# Designing a minibinder against quinol monooxygenase YgiN

The target is quinol monooxygenase YgiN from Actinomycetes.

Target sequence: MSTADAPFGAILQMTALPGKRDEVLQILTHYARTLEGEPGTTLFAVSLDPNDENLVWIWEEFVNGAAVQAHFQHDFFRALQLELAELLAEPASVRPLAPVVRRVQEVVAESGD

Starting binder sequence: MSEKEKLLKLLDEYAEAASKAKSAEEIYDSAQKILNKFDGDAAEFMLAAELAFALLVVHDKAGKGKLDADKEVEKRRKILDEMEN

This is the structural model for those sequences.
Amino acid sequence: MSTADAPFGAILQMTALPGKRDEVLQILTHYARTLEGEPGTTLFAVSLDPNDENLVWIWEEFVNGAAVQAHFQHDFFRALQLELAELLAEPASVRPLAPVVRRVQEVVAESGD
Amino acid sequence: MSEKEKLLKLLDEYAEAASKAKSAEEIYDSAQKILNKFDGDAAEFMLAAELAFALLVVHDKAGKGKLDADKEVEKRRKILDEMEN
């Protein structure tokens, strides 16, 4: 069932200290740009919880298990975790997922450029 | 060794390393070395990594008097003990 070649996903919940959610969001937004150097990380989506002013939701996916390991070994990830530790009220909650289907629909200009 | 047993052992290793560390950087770097030796599938690896980064946050809050680090380690031990029940 489980294989090292299968796509992998996770949902995270991060609870910021009171008044710190915007700073957590800024750090995560900056971090998201560094993922251009990490092509095996195929999704990184950050959402604010509309009913909890301290809560941030993160959805991420990876092309396979090797991509997961590379993600955790990256210097940008180290920097992210060290910054977050001071801003979070408690450790993040992480729920591993097995991706099956993802559909993203965009209205794009005509192909054929 | 079962998934639960591997993660419980890893938690103890993380907690011991964190107790010896003198900075957040040392906590992270020692936990990363331990994580690099972890043998498991992607889901097991993600949970192993989550434990390491949880302790980074725990030690920051404990150093500020907001948490008891030993209690937070024990809380996680109890959660892991319940995984296969």

Every structure and binding outcome here is computed by prediction, and none is measured.

1. Four binder changes, Glu25Lys in helix 2 and Phe53Lys, Leu56Ile and Lys61Gln in helix 3, give a far poorer predicted binder than the start. No reliable pose emerges, so only the old contacts can guide us. Phe53 lay against target Phe72, Phe77 and Gln81, and Lys61 hydrogen-bonded to the target backbone. A charged lysine probably suits that aromatic patch badly, but any of the four could contribute.

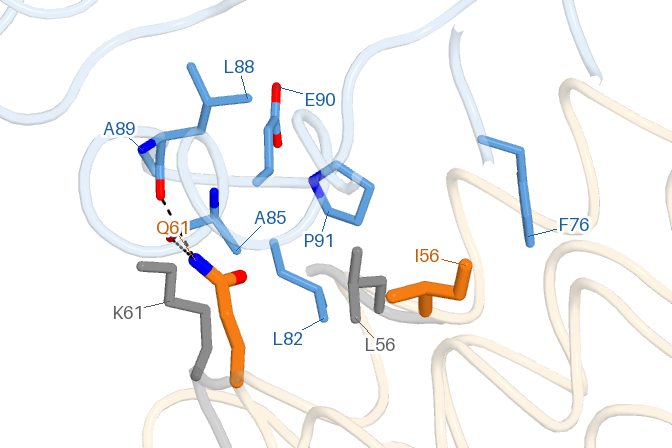
Lys61Gln and Leu56Ile near target Leu82, Ala85 and Leu88, with old side chains gray, new ones orange and target residues blue. Only one of the repeated predictions is pictured each time, with dashes for its possible hydrogen bonds; the text counts only contacts that most of the models share.

2. With Glu50Trp and Val57Asn, both in helix 3, the modelled interface deteriorates sharply. Trp50 keeps the contact with target Val94 and adds a hydrogen bond to the backbone of Ala92. Asn57 bonds to the target backbone at Ala85 and Leu88, where valine simply packed. Burying a polar group means stripping away its water, a cost these bonds may not repay.

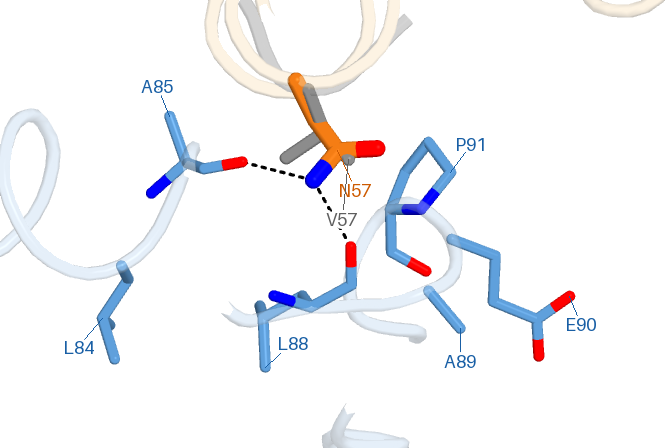
Val57Asn beside target Ala85, Leu88, Glu90 and Pro91.

3. Met46Ile and Val57Phe, again in helix 3, make predicted affinity much lower. Position 46 stays on target Phe72 but trades Phe8 and Val94 for Val68 and Pro96. Phe57 additionally reaches target Ala89, while binder residues 56, 58 and 60 each lose a contact. The bulky ring may be pushing this end of the helix away.

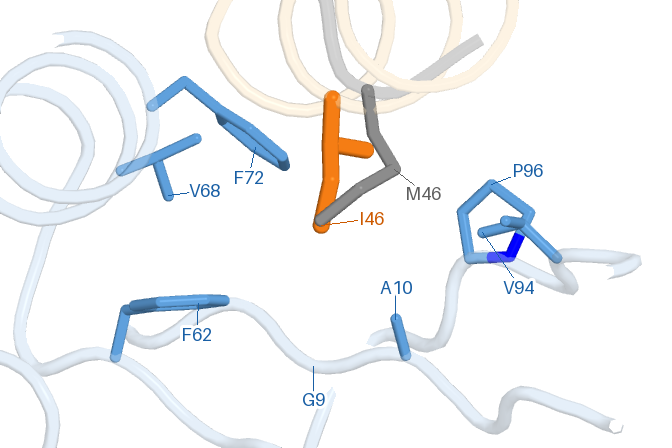
Met46Ile among target Val68, Phe72, Val94 and Pro96.

4. Glu50Arg with Leu56Met yields a much poorer predicted binder. Arg50 reverses the charge but rests on target Val94 just as glutamate did. Met56 keeps target Gln81 and Leu82 and lets go of Ala85. These small shifts do not explain so large a drop.

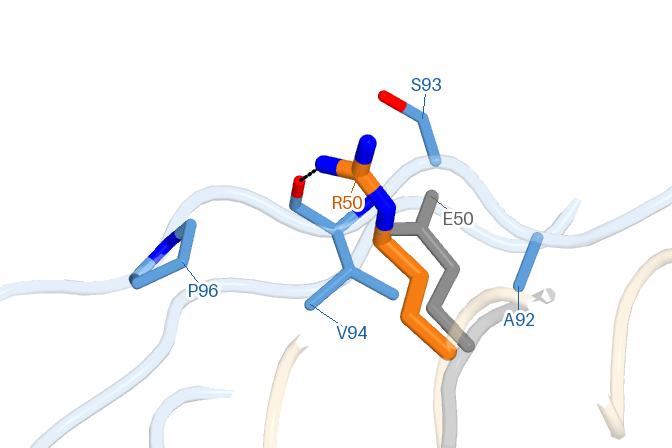
Glu50Arg near target Ala92, Val94 and Pro96.

5. After Asp29Glu in helix 2 and Ala42Ile in helix 3, predicted affinity is lower. The salt bridge from position 29 to target Arg78 survives. Ile42 extends from target Phe8 to Gly65 and Val68, but binder Met46 loses target Val94 and binder Leu47 loses Pro96. Extra bulk at one position may come at its neighbours' expense.

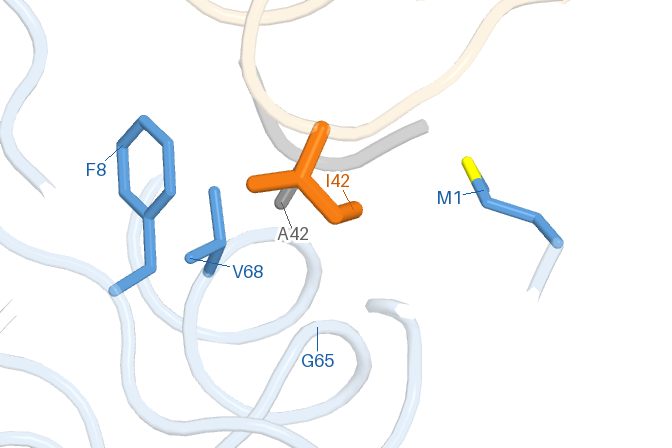
Ala42Ile against target Phe8, Gly65 and Val68.

6. Pairing Val57Phe with Asp60Asn makes the modelled interface deteriorate. Asn60 replaces a like-charge approach to target Glu86 with a hydrogen bond, which ought to be favorable. However, Phe57 gives up target Ala85 for Ala89, and binder Lys61 loses its bonds to the target backbone at Ala85 and Glu86. Crowding by the ring is again a plausible cause.

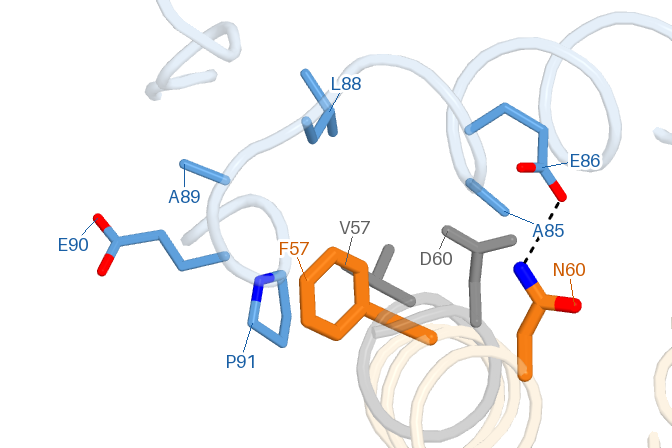
Val57Phe and Asp60Asn along target Ala85, Glu86, Ala89 and Pro91.

7. Asn36Gln in helix 2 and Lys61Phe in helix 3 produce a poorer predicted binder. Position 36 only grazes target Gln73 in either form. Lys61 donated hydrogen bonds to the target backbone at Ala85, Glu86 and Leu88, where a helix gives way to a loop. A phenyl ring cannot do this and finds no lasting contact, which probably accounts for the loss.

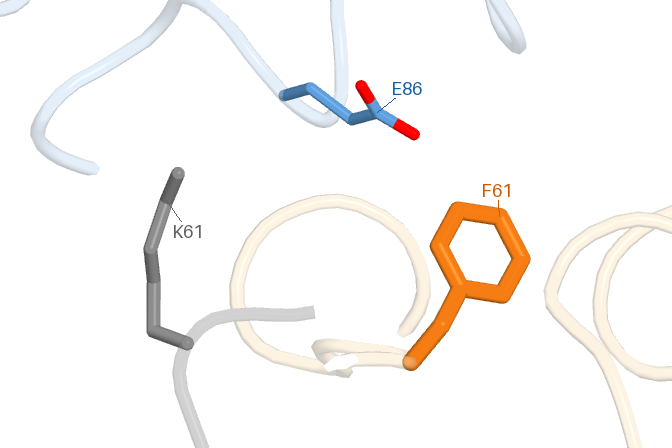
Lys61Phe near target Glu86, with the old binder laid onto the new pose.

8. Under Glu25Gln, Ala49Ile, Val57Ile and Arg76Trp, spread over helices 2 to 4, predicted affinity is far lower. The complex cannot be modelled with confidence. Ala49 sat against target Phe72 and Val57 against Ala85, Leu88, Glu90 and Pro91, while the other two made only glancing contact. Larger side chains may overfill the close-fitting sites, though no single change can be blamed.

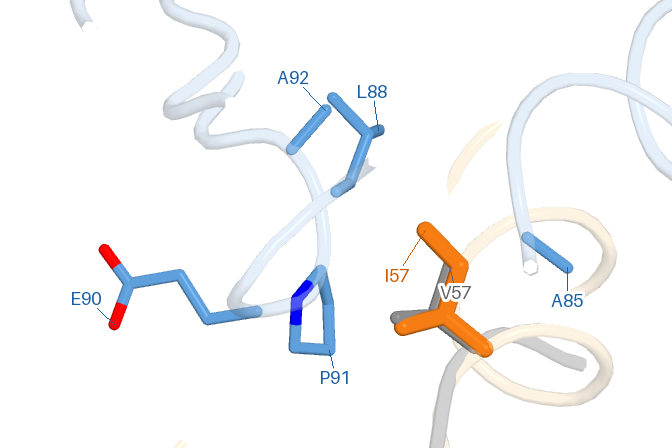
Val57Ile near target Ala85, Leu88, Glu90 and Pro91.

9. With Gly40Leu, in the loop before helix 3, and Glu50Tyr, the modelled interface improves. Leu40 merely brushes target Gln69. Glu50 touched only target Val94, whereas Tyr50 also packs against Leu12, Phe72 and Phe77 and hydrogen-bonds to target Glu60. Tyrosine suits such a pocket, offering a ring to the hydrophobic walls and a hydroxyl to the carboxylate. It is the likelier source of the gain, although it is not tested alone. Both changes carry forward in the new best design so far.

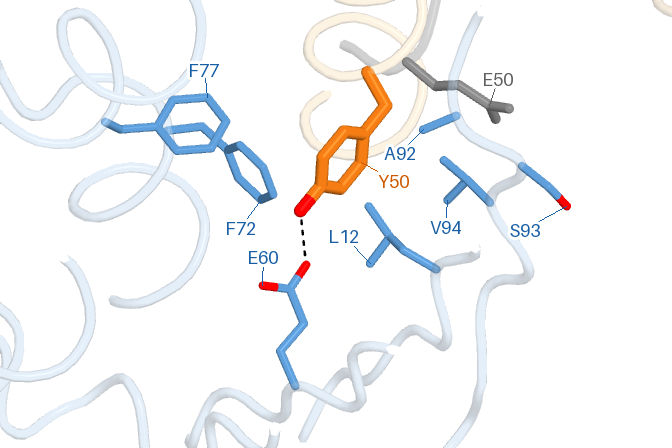
Glu50Tyr with target Leu12, Glu60, Phe72, Phe77 and Val94.

10. Tyr50Val and Leu56Asn give a far poorer predicted binder than design 9. Val50 retains only target Val94, and Asn56 loses leucine's packing on target Gln81 and Leu82. Valine seems too short for the pocket, and asparagine too small and polar for the helical face.

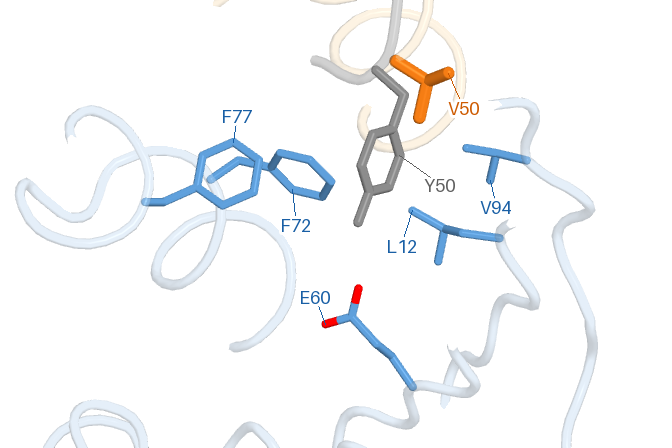
Tyr50Val with target Leu12, Glu60, Phe72, Phe77 and Val94.

11. Glu25Arg in helix 2, with Ala43Asn, Ala54Glu and Lys64Glu in helix 3, leaves predicted affinity much lower. Arg25 brings a positive charge close to target Arg78, and Glu64 loses lysine's faint contact with target Glu86. Asn43 loosens on target Phe8, while Glu54 holds a charge against the nonpolar target Pro91. Several mismatches may be adding up.

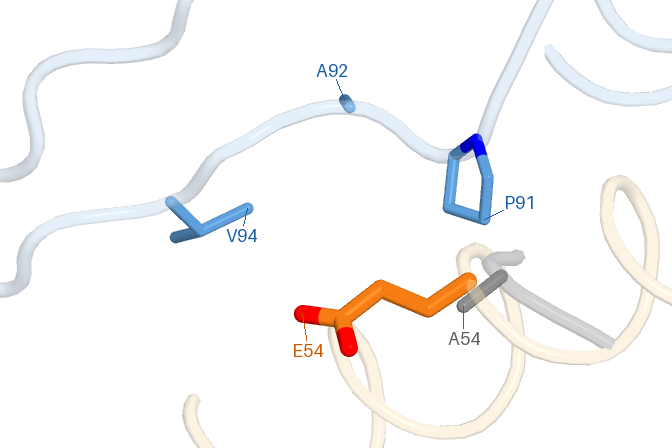
Ala54Glu beside target Pro91, Ala92 and Val94.

12. On making Ala42Ser and Tyr50Trp, the modelled interface deteriorates. Ser42 keeps target Phe8 but loses Gly65. Trp50 touches only target Val94, without tyrosine's other packing or its bond to target Glu60. The pocket apparently needs a particular shape, and being aromatic is not enough.

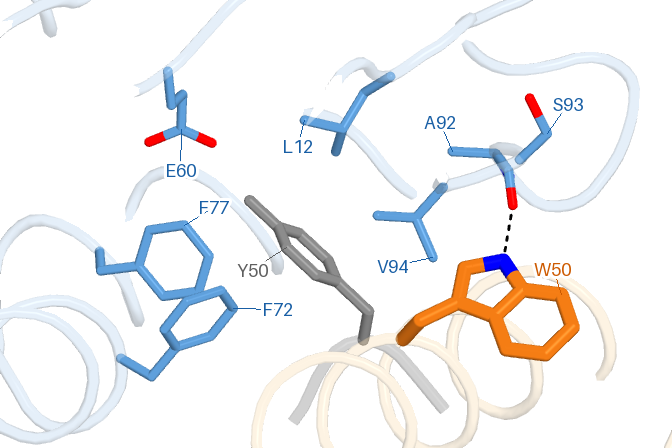
Tyr50Trp with target Leu12, Glu60, Phe72, Phe77 and Val94.

13. Tyr50Gln plus Val57Gln makes a much poorer predicted binder. Gln50 stays on target Val94 and bonds to the backbone of Ala92, but vacates the pocket. Gln57 keeps all of valine's partners while placing a polar amide among them. Binder Tyr28 and Gln32 gain bonds to the backbone of target Phe72, which evidently do not compensate.

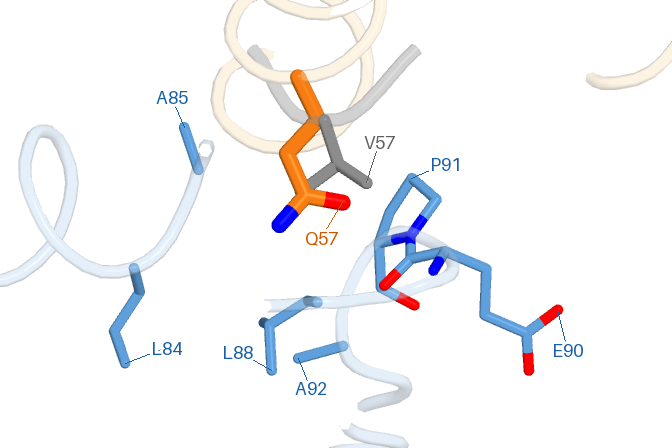
Val57Gln beside target Ala85, Leu88, Glu90 and Pro91.

14. With Asn36Asp in helix 2 and Leu67Ile in a loop, predicted affinity is essentially unchanged. Asp36 drops asparagine's hydrogen bond to target Gln73, and position 67 has no stable target contact either way. That bond therefore seems to matter little. Design 9 remains the best design so far.

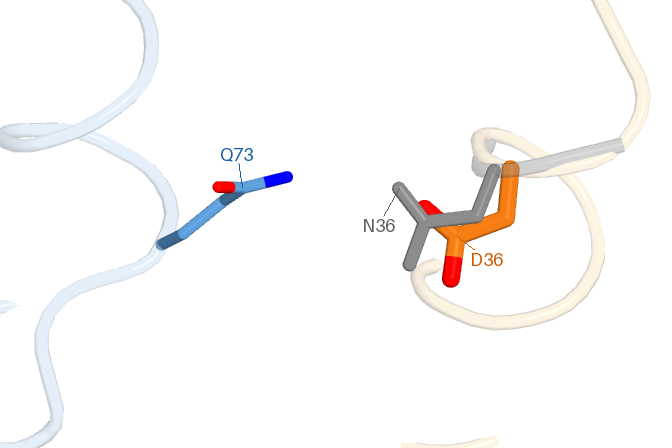
Asn36Asp near target Gln73.

15. Met46Ile and Leu55Val, both in helix 3, give a better predicted binder. Position 46 keeps target Phe72 and moves from Ala10 and Pro96 to Phe62 and Val68, a hydrophobic cluster suited to isoleucine. Position 55 stays off the target, though binder Leu56 regains target Ala85. Met46Ile also appeared in design 3, so that loss may reflect its partner Val57Phe or the absence of Tyr50. Both changes are kept.

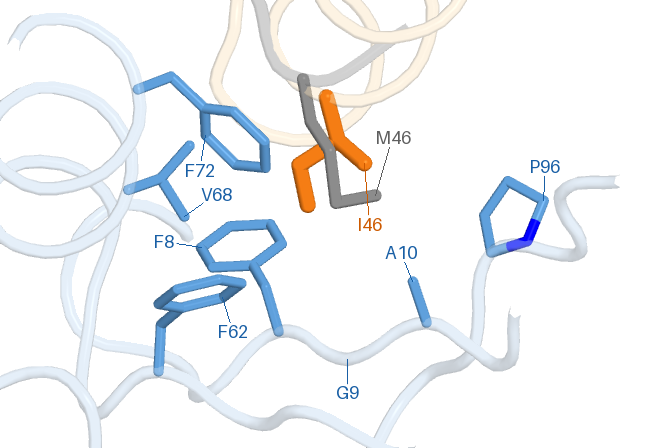
Met46Ile among target Ala10, Phe62, Val68, Phe72 and Pro96.

16. With Leu35Tyr in helix 2, Asp41Asn in the following loop, and Ala43Lys and Val58Ile in helix 3, predicted affinity is higher than for design 15. Tyr35 hydrogen-bonds to the backbone of target Phe72, where leucine made no steady contact. Lys43 lies against target Phe8 and Pro96, probably using its long hydrocarbon stem, whereas alanine only skimmed Phe8. Position 58 stays on target Pro91, and position 41 stays clear of the target. The credit cannot be divided, and all four carry forward.

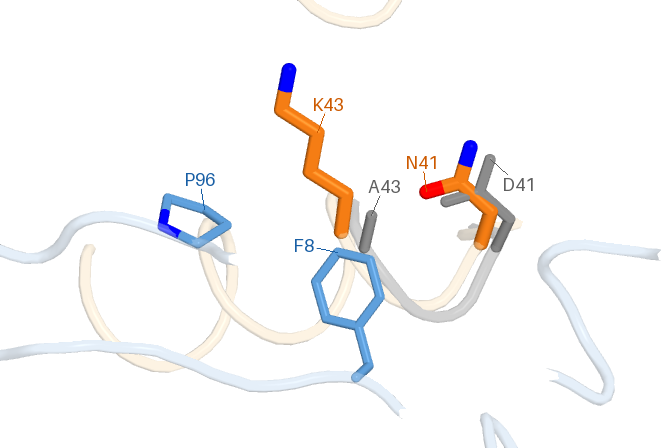
Ala43Lys and Asp41Asn near target Phe8 and Pro96.

17. Phe45Lys, Leu47Lys, Tyr50Glu and Val57Phe, all in helix 3, make the modelled interface deteriorate greatly from design 16. Lys45 loses target Phe72 and Gln73, although Lys47 still reaches Pro96. Glu50 retreats from the pocket to target Val94, bonding to its backbone, and Phe57 trades target Ala85 for Ala89. Replacing two rings around target Phe72 with charges is probably costly.

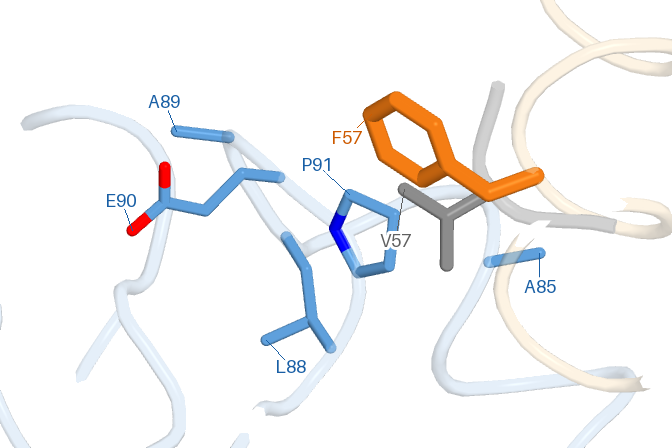
Val57Phe beside target Ala85, Leu88, Ala89 and Pro91.

18. Gln32Met in helix 2, with Phe45Lys, Tyr50Glu and Val57Phe, results in a far poorer predicted binder than design 16. Met32, like glutamine, hardly touches target Phe72. The other three repeat their contacts from design 17, and binder Tyr35 again loses its backbone bond. Leu47 is intact this time, which points to the three shared changes as the likely cause.

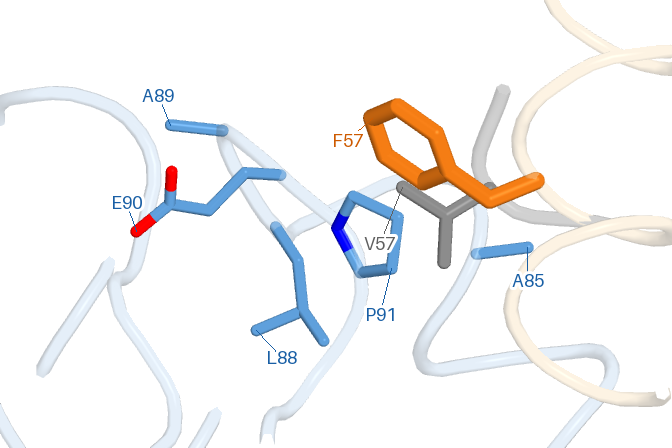
Val57Phe near target Ala85, Leu88, Ala89 and Pro91.

The best overall is design 16, a far better predicted binder than the start, with a confidently modelled interface. It carries Leu35Tyr, Gly40Leu, Asp41Asn, Ala43Lys, Met46Ile, Glu50Tyr, Leu55Val and Val58Ile.

Final binder sequence: MSEKEKLLKLLDEYAEAASKAKSAEEIYDSAQKIYNKFDLNAKEFILAAYLAFAVLVIHDKAGKGKLDADKEVEKRRKILDEMEN

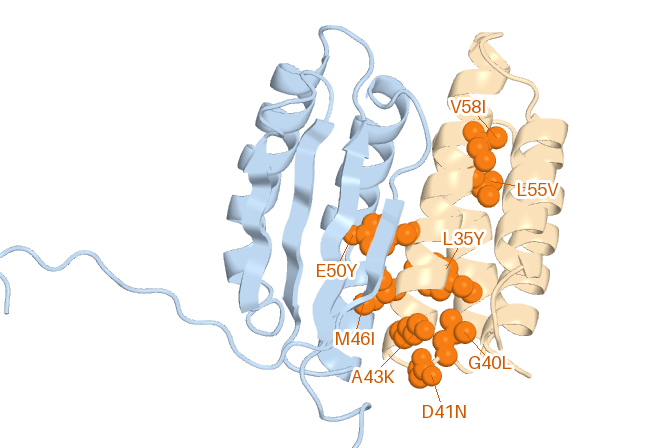
The whole final complex, target pale blue and binder pale orange, with side chains that differ from the start as orange spheres.

The predictions favor a largely hydrophobic face on binder helix 3, centred on Tyr50. Of the residues tried there, only tyrosine packs against target Leu12, Phe72 and Phe77 and bonds to target Glu60. Around it, they favor an aromatic ring at binder position 45, isoleucine at 46 and a long side chain at 43, which together cover target Phe8, Val68, Phe72 and Pro96. Further along, the preferred residues are Phe53, Leu56 and a compact Val57, facing the target from Gln81 to Pro91, with small alanines at 42, 49 and 54.

At the edges, the favored design keeps polar anchors: binder Asp29 pairs with target Arg78, while binder Tyr35 and Lys61 bond to the target backbone. The predictions disfavor larger or polar residues at 57, charges in place of the interface rings, a positive charge near target Arg78, and removing the hydrogen-bond donor at 61. Because every design combines changes, these preferences are inferences, best supported at positions 50 and 57, where the pattern repeats.